# Substitutions in a nanobody designed against an Ignavibacteria cyclase

Target, a cyclase from Ignavibacteria: MAHILIHHKLEDYKKWKPAFDAHQSERAANGSMGGKIFRNADDPNDLFVLLEINSIENAKKFVSSDSTREAMKNAGVIGMPEIYFVDEIAETAK

Starting nanobody: QVQLQESGGGLVQAGDSLRLSCTTSGSGIRILIMGWFRQAPGEEREFGASIWSDGLTNYADSVKGRFTISRDNAKNTVYLQMNSLKAEDTAVYYCAALIQDFALGGEIRNYWGQGTQVTVSS

Computed backbone of the complex, before any changes:
């Protein structure tokens, strides 16, 4: 199972979350299985988004789509997004 | 083979202007976002400005109103016009881009330039 890890800063999380949620159908159409949203403990508008995608090919297709680009702009993503395609290789004990 | 090359750095006095440029070389690419980051000695690299392929711009608060980012899509070049420079603007300025590379199956990656020094003397 492939994952996308996205690090980007936001203008305002309160704008971003509804816009991210509204894009859910497009994520699902591109193979998203859901994910987790993390924020920098010292900056509420500095986010890391980890999405599980059913394949690496679908993950790359999703990120490269015009729909995803427009969604990031409309959600108030600022700066320069950093995007990584990663695999989960292990879980660690507590 | 994608390369980002900055130019236009130098030594200037406070109150002066400088214009940086950054040209992206490579074939079979689509440049989604270009931008400028800067790093002063002993500090973390910080965001300065970015411009999306359709012209939408973003600026860090520290440079708003003084710096202007623009682009020439035909030349794959981004510019940073820096006005009313201050000593605290002294840094290495790095060009950065988010690029879709069609030779890699449309993969999107971050690319960085080597940096150009800007020194603002008081």
């Amino acid at each position: 199972m492939a994952h996308i890890l996205i690090h980007h800063k936001l203008e305002d999380y309160k704008k971003w979350k509804p816009a991210f949620d509204a894009h859910q159908s497009e994520r699902a159409a591109n193979g998203s299985m859901g994910g987790k949203i993390f924020r920098n403990a010292d900056d509420p508008n500095d986010l890391f988004v980890l999405l599980e995608i059913n394949s690496i090919e679908n993950a790359k297709k999703f990120v490269s789509s015009d729909s995803t680009r427009e969604a990031m702009k409309n959600a108030g993503v600022i700066g320069m997004p950093e995007i990584y395609f990663v695999d989960e290789i292990a879980e660690t004990a507590k | 083979q994608v390369q980002l090359q900055e130019s236009g750095g130098g030594l200037v006095q406070a109150g002066d202007s400088l214009r940086l440029s950054c040209t992206t070389s490579g074939s079979g690419i689509r440049i989604l976002i270009m931008g400028w980051f800067r790093q002063a000695p002993g500090e973390e690299r910080e965001f300065g400005a970015s411009i999306w392929s359709d012209g939408l711009t973003n600026y860090a608060d520290s440079v708003k109103g003084r710096f202007t980012i623009s682009r020439d899509n035909a030349k794959n070049t981004v510019y940073l016009q820096m006005n009313s420079l201050k000593a605290e603007d002294t840094a290495v300025y790095y060009c950065a881009a988010l690029i879709q590379d069609f030779a890699l199956g449309g993969e999107i990656r971050n690319y960085w330039g080597q940096g150009t020094q800007v020194t603002v003397s008081s």

The site spans a helical face of the target (K60 to K73), a loop (V77 to P81) and the adjoining strand (E82 to F85). Initially, the nanobody's CDR2 lies mainly against R69, M72 and K73, CDR1 and the framework meet the loop, and CDR3 bridges the strand and the helix carrying K60 and S64. Numbering is sequential along each chain and follows no antibody scheme.

All structures and binding effects described here come from computational prediction, not from experiment. Each variant is made from and compared with the reference, the best design up to that point. Substitutions are always in the nanobody.

## I33Q+N110T

Following I33Q+N110T, predicted binding is reduced. In CDR1, I33 packs against target M80 and P81; glutamine hydrogen-bonds to the G79 backbone but gives up P81. In CDR3, N110 hydrogen-bonds to the backbone of target P81 and I83 and rests against E82, whereas threonine keeps only the P81 bond. Either loss could be responsible.

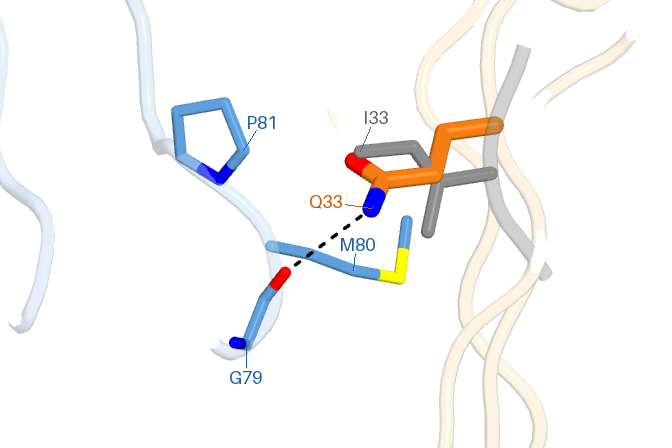
I33Q beside target G79, M80 and P81, with the old side chain gray, the new one orange and target residues blue. These views use one predicted model apiece and draw its polar contacts as dashes; only those that persist from model to model count as bonds in the text.

## I33Y+E107T

The I33Y+E107T mutant should bind less avidly than the reference. Tyrosine keeps the packing on target M80 and P81 and adds a bond to the G79 backbone. In CDR3, however, threonine cannot form the salt bridge E107 makes with target K60. Nanobody S50, N58 and N110 also lose contacts, so the cause is not isolated.

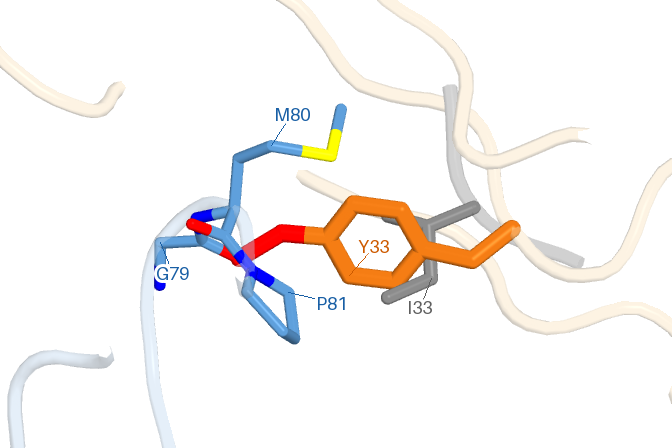
I33Y with target G79, M80 and P81.

## L98F+N110L

Of the reference and L98F+N110L, the better predicted binder is the reference, by a wide margin. The variant cannot be placed reliably on the target. Phenylalanine may be too bulky where L98 meets target I83, and leucine lacks the amide with which N110 bonds to the target backbone, but both explanations are inferences.

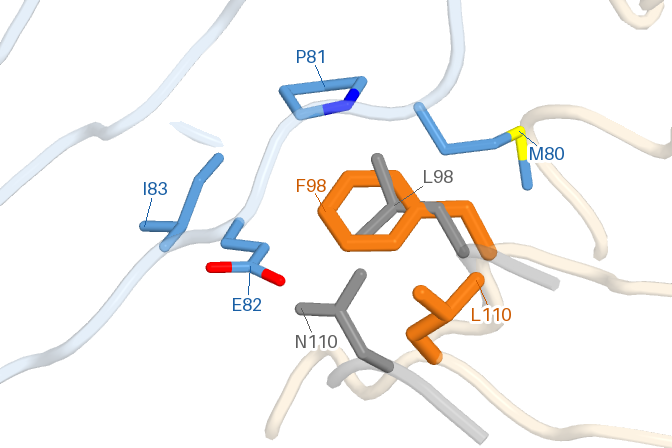
L98F+N110L with target M80, P81, E82 and I83.

## L104R+E107D

The L104R+E107D variant is predicted to outperform the reference. CDR3 residue L104 has no consistent target contact, and arginine only grazes target K60. The shorter D107 retains the K60 salt bridge. Nanobody I108 gains packing on target F85, while N110 loses its bond to I83. The added hydrophobic contact may help, though neither substitution can be credited alone. Both are carried forward.

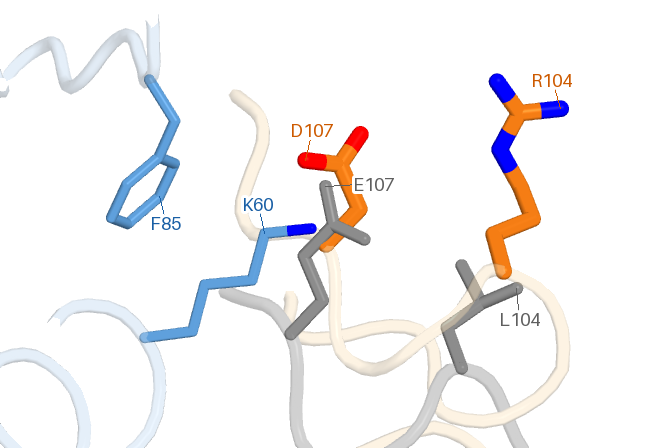
L104R+E107D with target K60 and F85.

## L56S

Following L56S, predicted binding is enhanced. In CDR2, L56 packs against target K73, which serine hardly reaches in this model. A hydroxyl may suit the lysine's charged tip better than leucine does, and later models do show S56 hydrogen-bonding to it, but the immediate contacts do not explain the gain. S56 joins the reference.

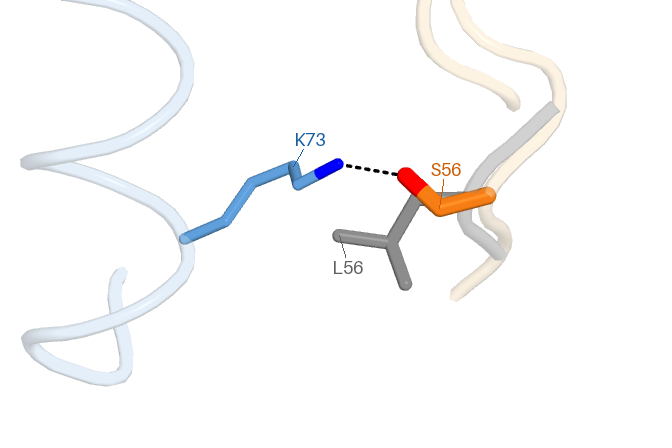
L56S with target K73.

## W52I+N110R

The W52I+N110R mutant is expected to bind less avidly than the reference. In CDR2, the broad W52 ring covers target R69, M72, K73 and V77; isoleucine reaches only R69 and E70. R110 contacts target M80 and E82 but loses the P81 backbone bond, and the nanobody shifts on the target. Both substitutions remove plausible anchors, and the reference stands.

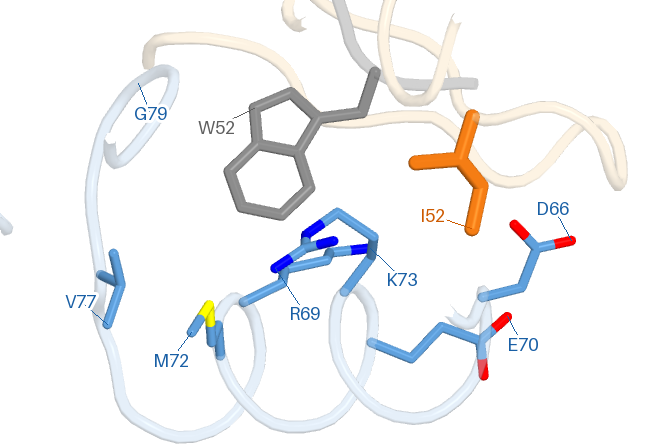
W52I with target residues including R69, E70, M72, K73 and V77.

## I33R

Between the reference and I33R, the prediction favors the reference. Like glutamine, arginine bonds to the backbone of target G79 and keeps M80 but releases P81. Nanobody S50 loses its own G79 bond, and N110 its packing on target E82. A long, charged side chain probably fits poorly against this largely nonpolar loop.

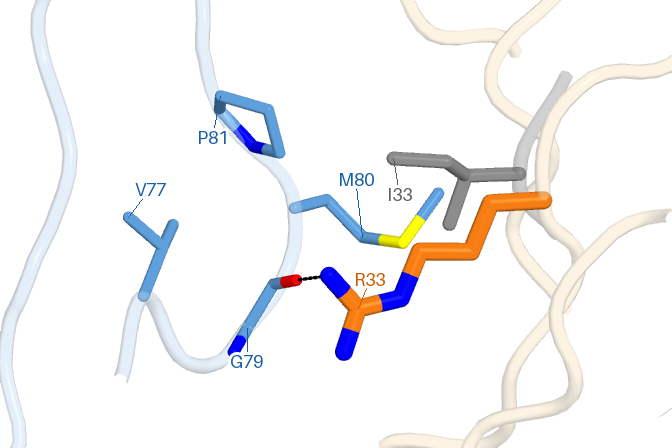
I33R with target V77, G79, M80 and P81.

## D54E

Predicted binding of D54E roughly parallels that of the reference, which is retained. In CDR2, D54 forms a salt bridge with target K73 while lying near the like-charged E70. Glutamate keeps both relationships and adds a bridge to target R69. That gain may be offset, since nanobody W52 loses contact with K73 and S50 with G79.

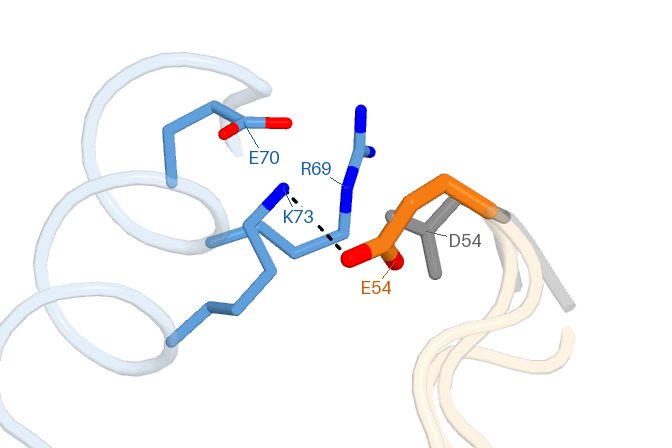
D54E with target R69, E70 and K73.

## M34D+W52L

Following M34D+W52L, predicted binding is sharply reduced. Position 34 in CDR1 only brushes target M80, before and after. Leucine at 52 keeps target R69 but abandons M72, K73 and V77, again suggesting that an aliphatic side chain cannot replace the ring. Position 34 usually points into the nanobody core, so a charge there may also be costly.

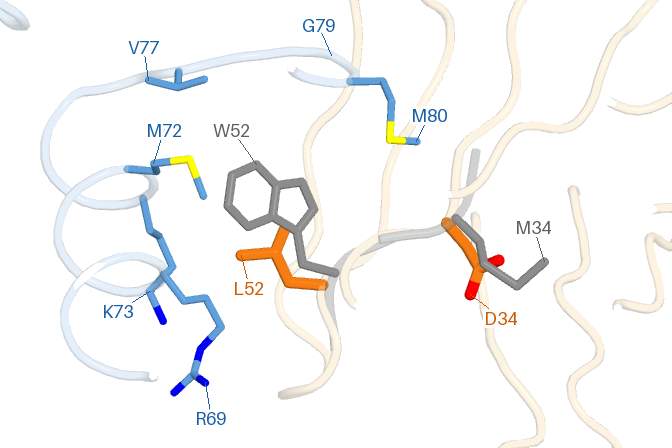
M34D+W52L with target R69, M72, K73, V77, G79 and M80.

## L32R

The L32R mutant should bind far less avidly than the reference. In CDR1, L32 packs against target S64. Arginine adds a bond to the S64 backbone and a salt bridge with target D66, but approaches the positive R69. Nanobody R30 loses its own S64 bond, and I108 its contact with target F85. Repulsion and these losses may outweigh the new polar contacts.

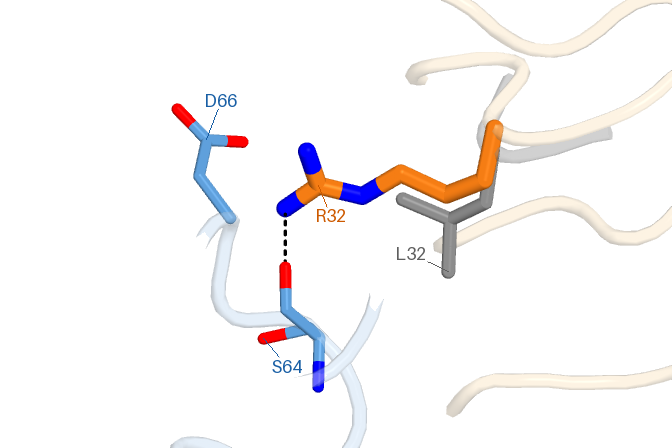
L32R with target S64 and D66.

## I33L

Of the reference and I33L, the better predicted binder is the variant. Leucine keeps the packing on target M80, although the P81 contact and the bond from nanobody S50 to G79 disappear. The contacts do not explain the gain, but they suggest that those same losses are not enough to account for the I33R result. Leucine may simply present a better nonpolar shape to M80, and it is carried forward.

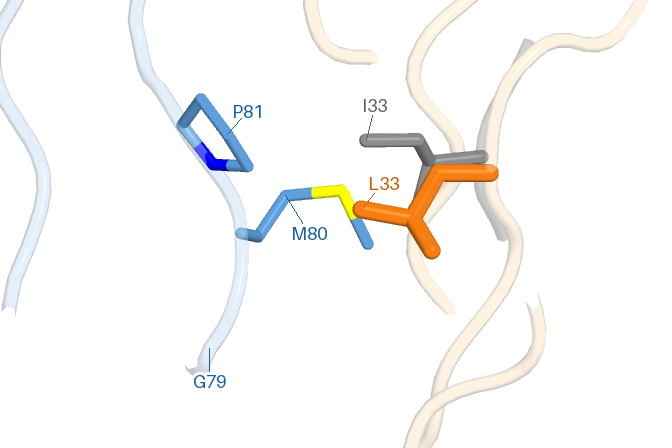
I33L with target G79, M80 and P81.

## G35E

The G35E variant is predicted to underperform the reference severely, and no dependable binding position emerges. G35, at the end of CDR1, lies at the edge of contact with target M80. Glycine probably leaves room for that methionine, and glutamate would crowd the space with a charge.

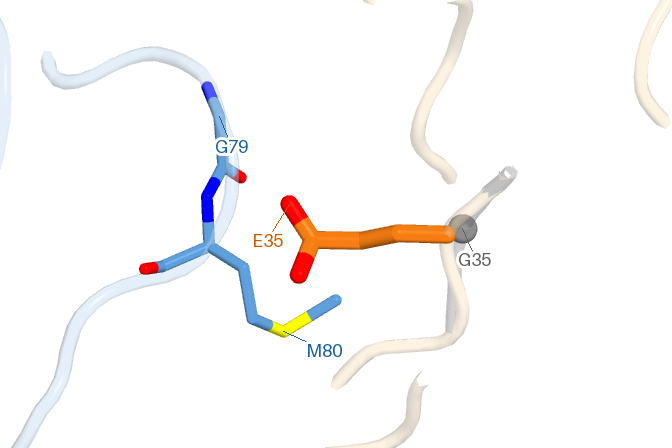
G35E, superimposed on the earlier design's pose, with target G79 and M80.

## N110D

Following N110D, predicted binding falls steeply. Asparagine hydrogen-bonds to the backbone of target P81 and packs against E82. Aspartate is nearly the same shape, yet loses both contacts and sets a negative charge beside E82. This single substitution points to a need for a neutral hydrogen-bond donor.

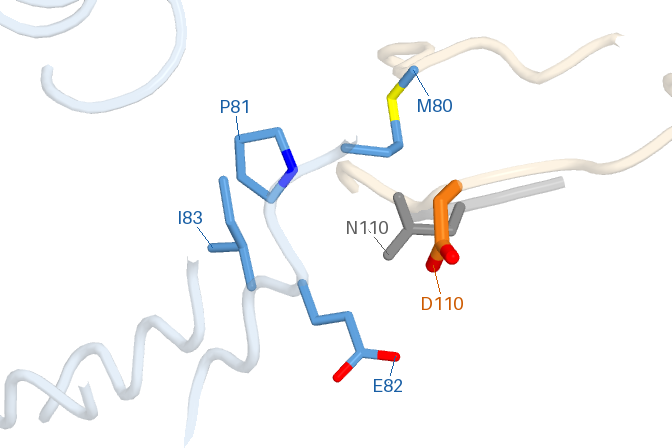
N110D with target M80, P81, E82 and I83.

## S56Y

The S56Y mutant should bind about as well as the reference, which keeps S56. Serine here both hydrogen-bonds to and packs against target K73; tyrosine only packs. Its ring along the lysine may compensate for the missing bond, so small size does not appear essential.

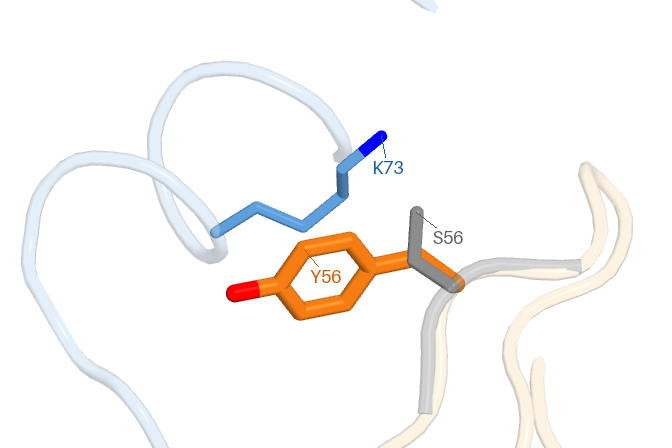
S56Y with target K73.

## Q100T

Between the reference and Q100T, the better predicted binder is the reference. In CDR3, Q100 hydrogen-bonds to target S64. Threonine touches S64 but is probably too short to make that bond, and new packing of nanobody L33 on target P81 apparently does not compensate.

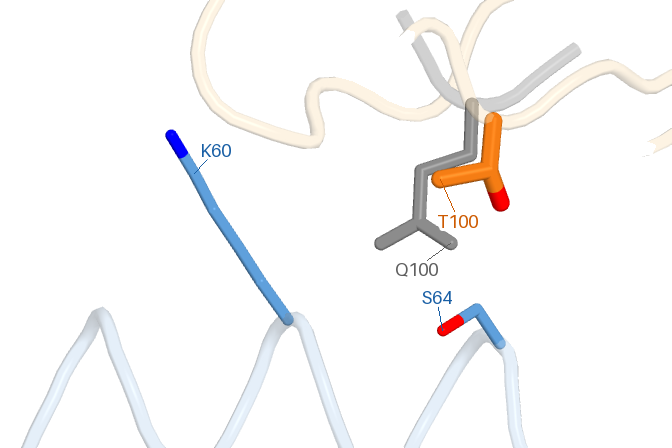
Q100T with target K60 and S64.

## S56L+D107E

The S56L+D107E variant, which restores two starting residues, is predicted to underperform the reference by a large margin. Leucine loses serine's bond and packing with target K73. D107 by now only skims target K60 and F85, and glutamate skims K60 alone. The loss at K73 agrees with the L56S result, although position 107 may contribute. Neither reversal is kept.

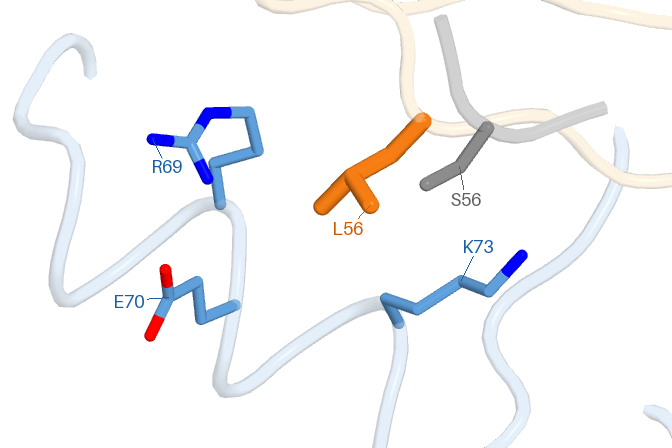
S56L with target R69, E70 and K73.

## The final design

The best design overall carries I33L+L56S+L104R+E107D. It is predicted to bind far better than the starting nanobody, with moderate confidence in the modelled interface.

Final sequence: QVQLQESGGGLVQAGDSLRLSCTTSGSGIRILLMGWFRQAPGEEREFGASIWSDGSTNYADSVKGRFTISRDNAKNTVYLQMNSLKAEDTAVYYCAALIQDFARGGDIRNYWGQGTQVTVSS

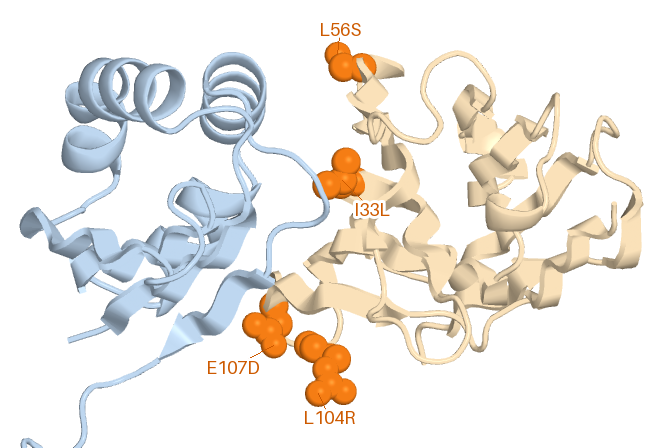
The final complex, with the target pale blue, the nanobody pale orange and side chains that differ from the start as orange spheres.

## What the predictions favor

At the target's loop, the predictions favor nonpolar packing around M80, supplied by nanobody L33 and F37, with glycine at 35. Leucine is the best residue tried at 33; every variant that bonds to target G79 from that position fares worse.

Against target R69, M72 and K73, they favor the large W52 ring, although its replacements appear only alongside other substitutions. Target K73 is well served by either acidic residue at 54, and by serine or tyrosine rather than leucine at 56.

Along the strand, the preferred design uses the neutral donor N110 at the target's P81 backbone, with hydrophobic L98 and I108 on I83 and F85. Target S64 is best met by L32 and the long amide of Q100. Near target K60, the nanobody's R104 and D107 are favored as a pair, with their separate roles unresolved.

The changes to avoid are an acid at 110 beside target E82, arginine at 32 near target R69, and charged side chains at 33 or 35 against the loop. An added hydrogen bond or salt bridge does not by itself improve predicted binding at this site.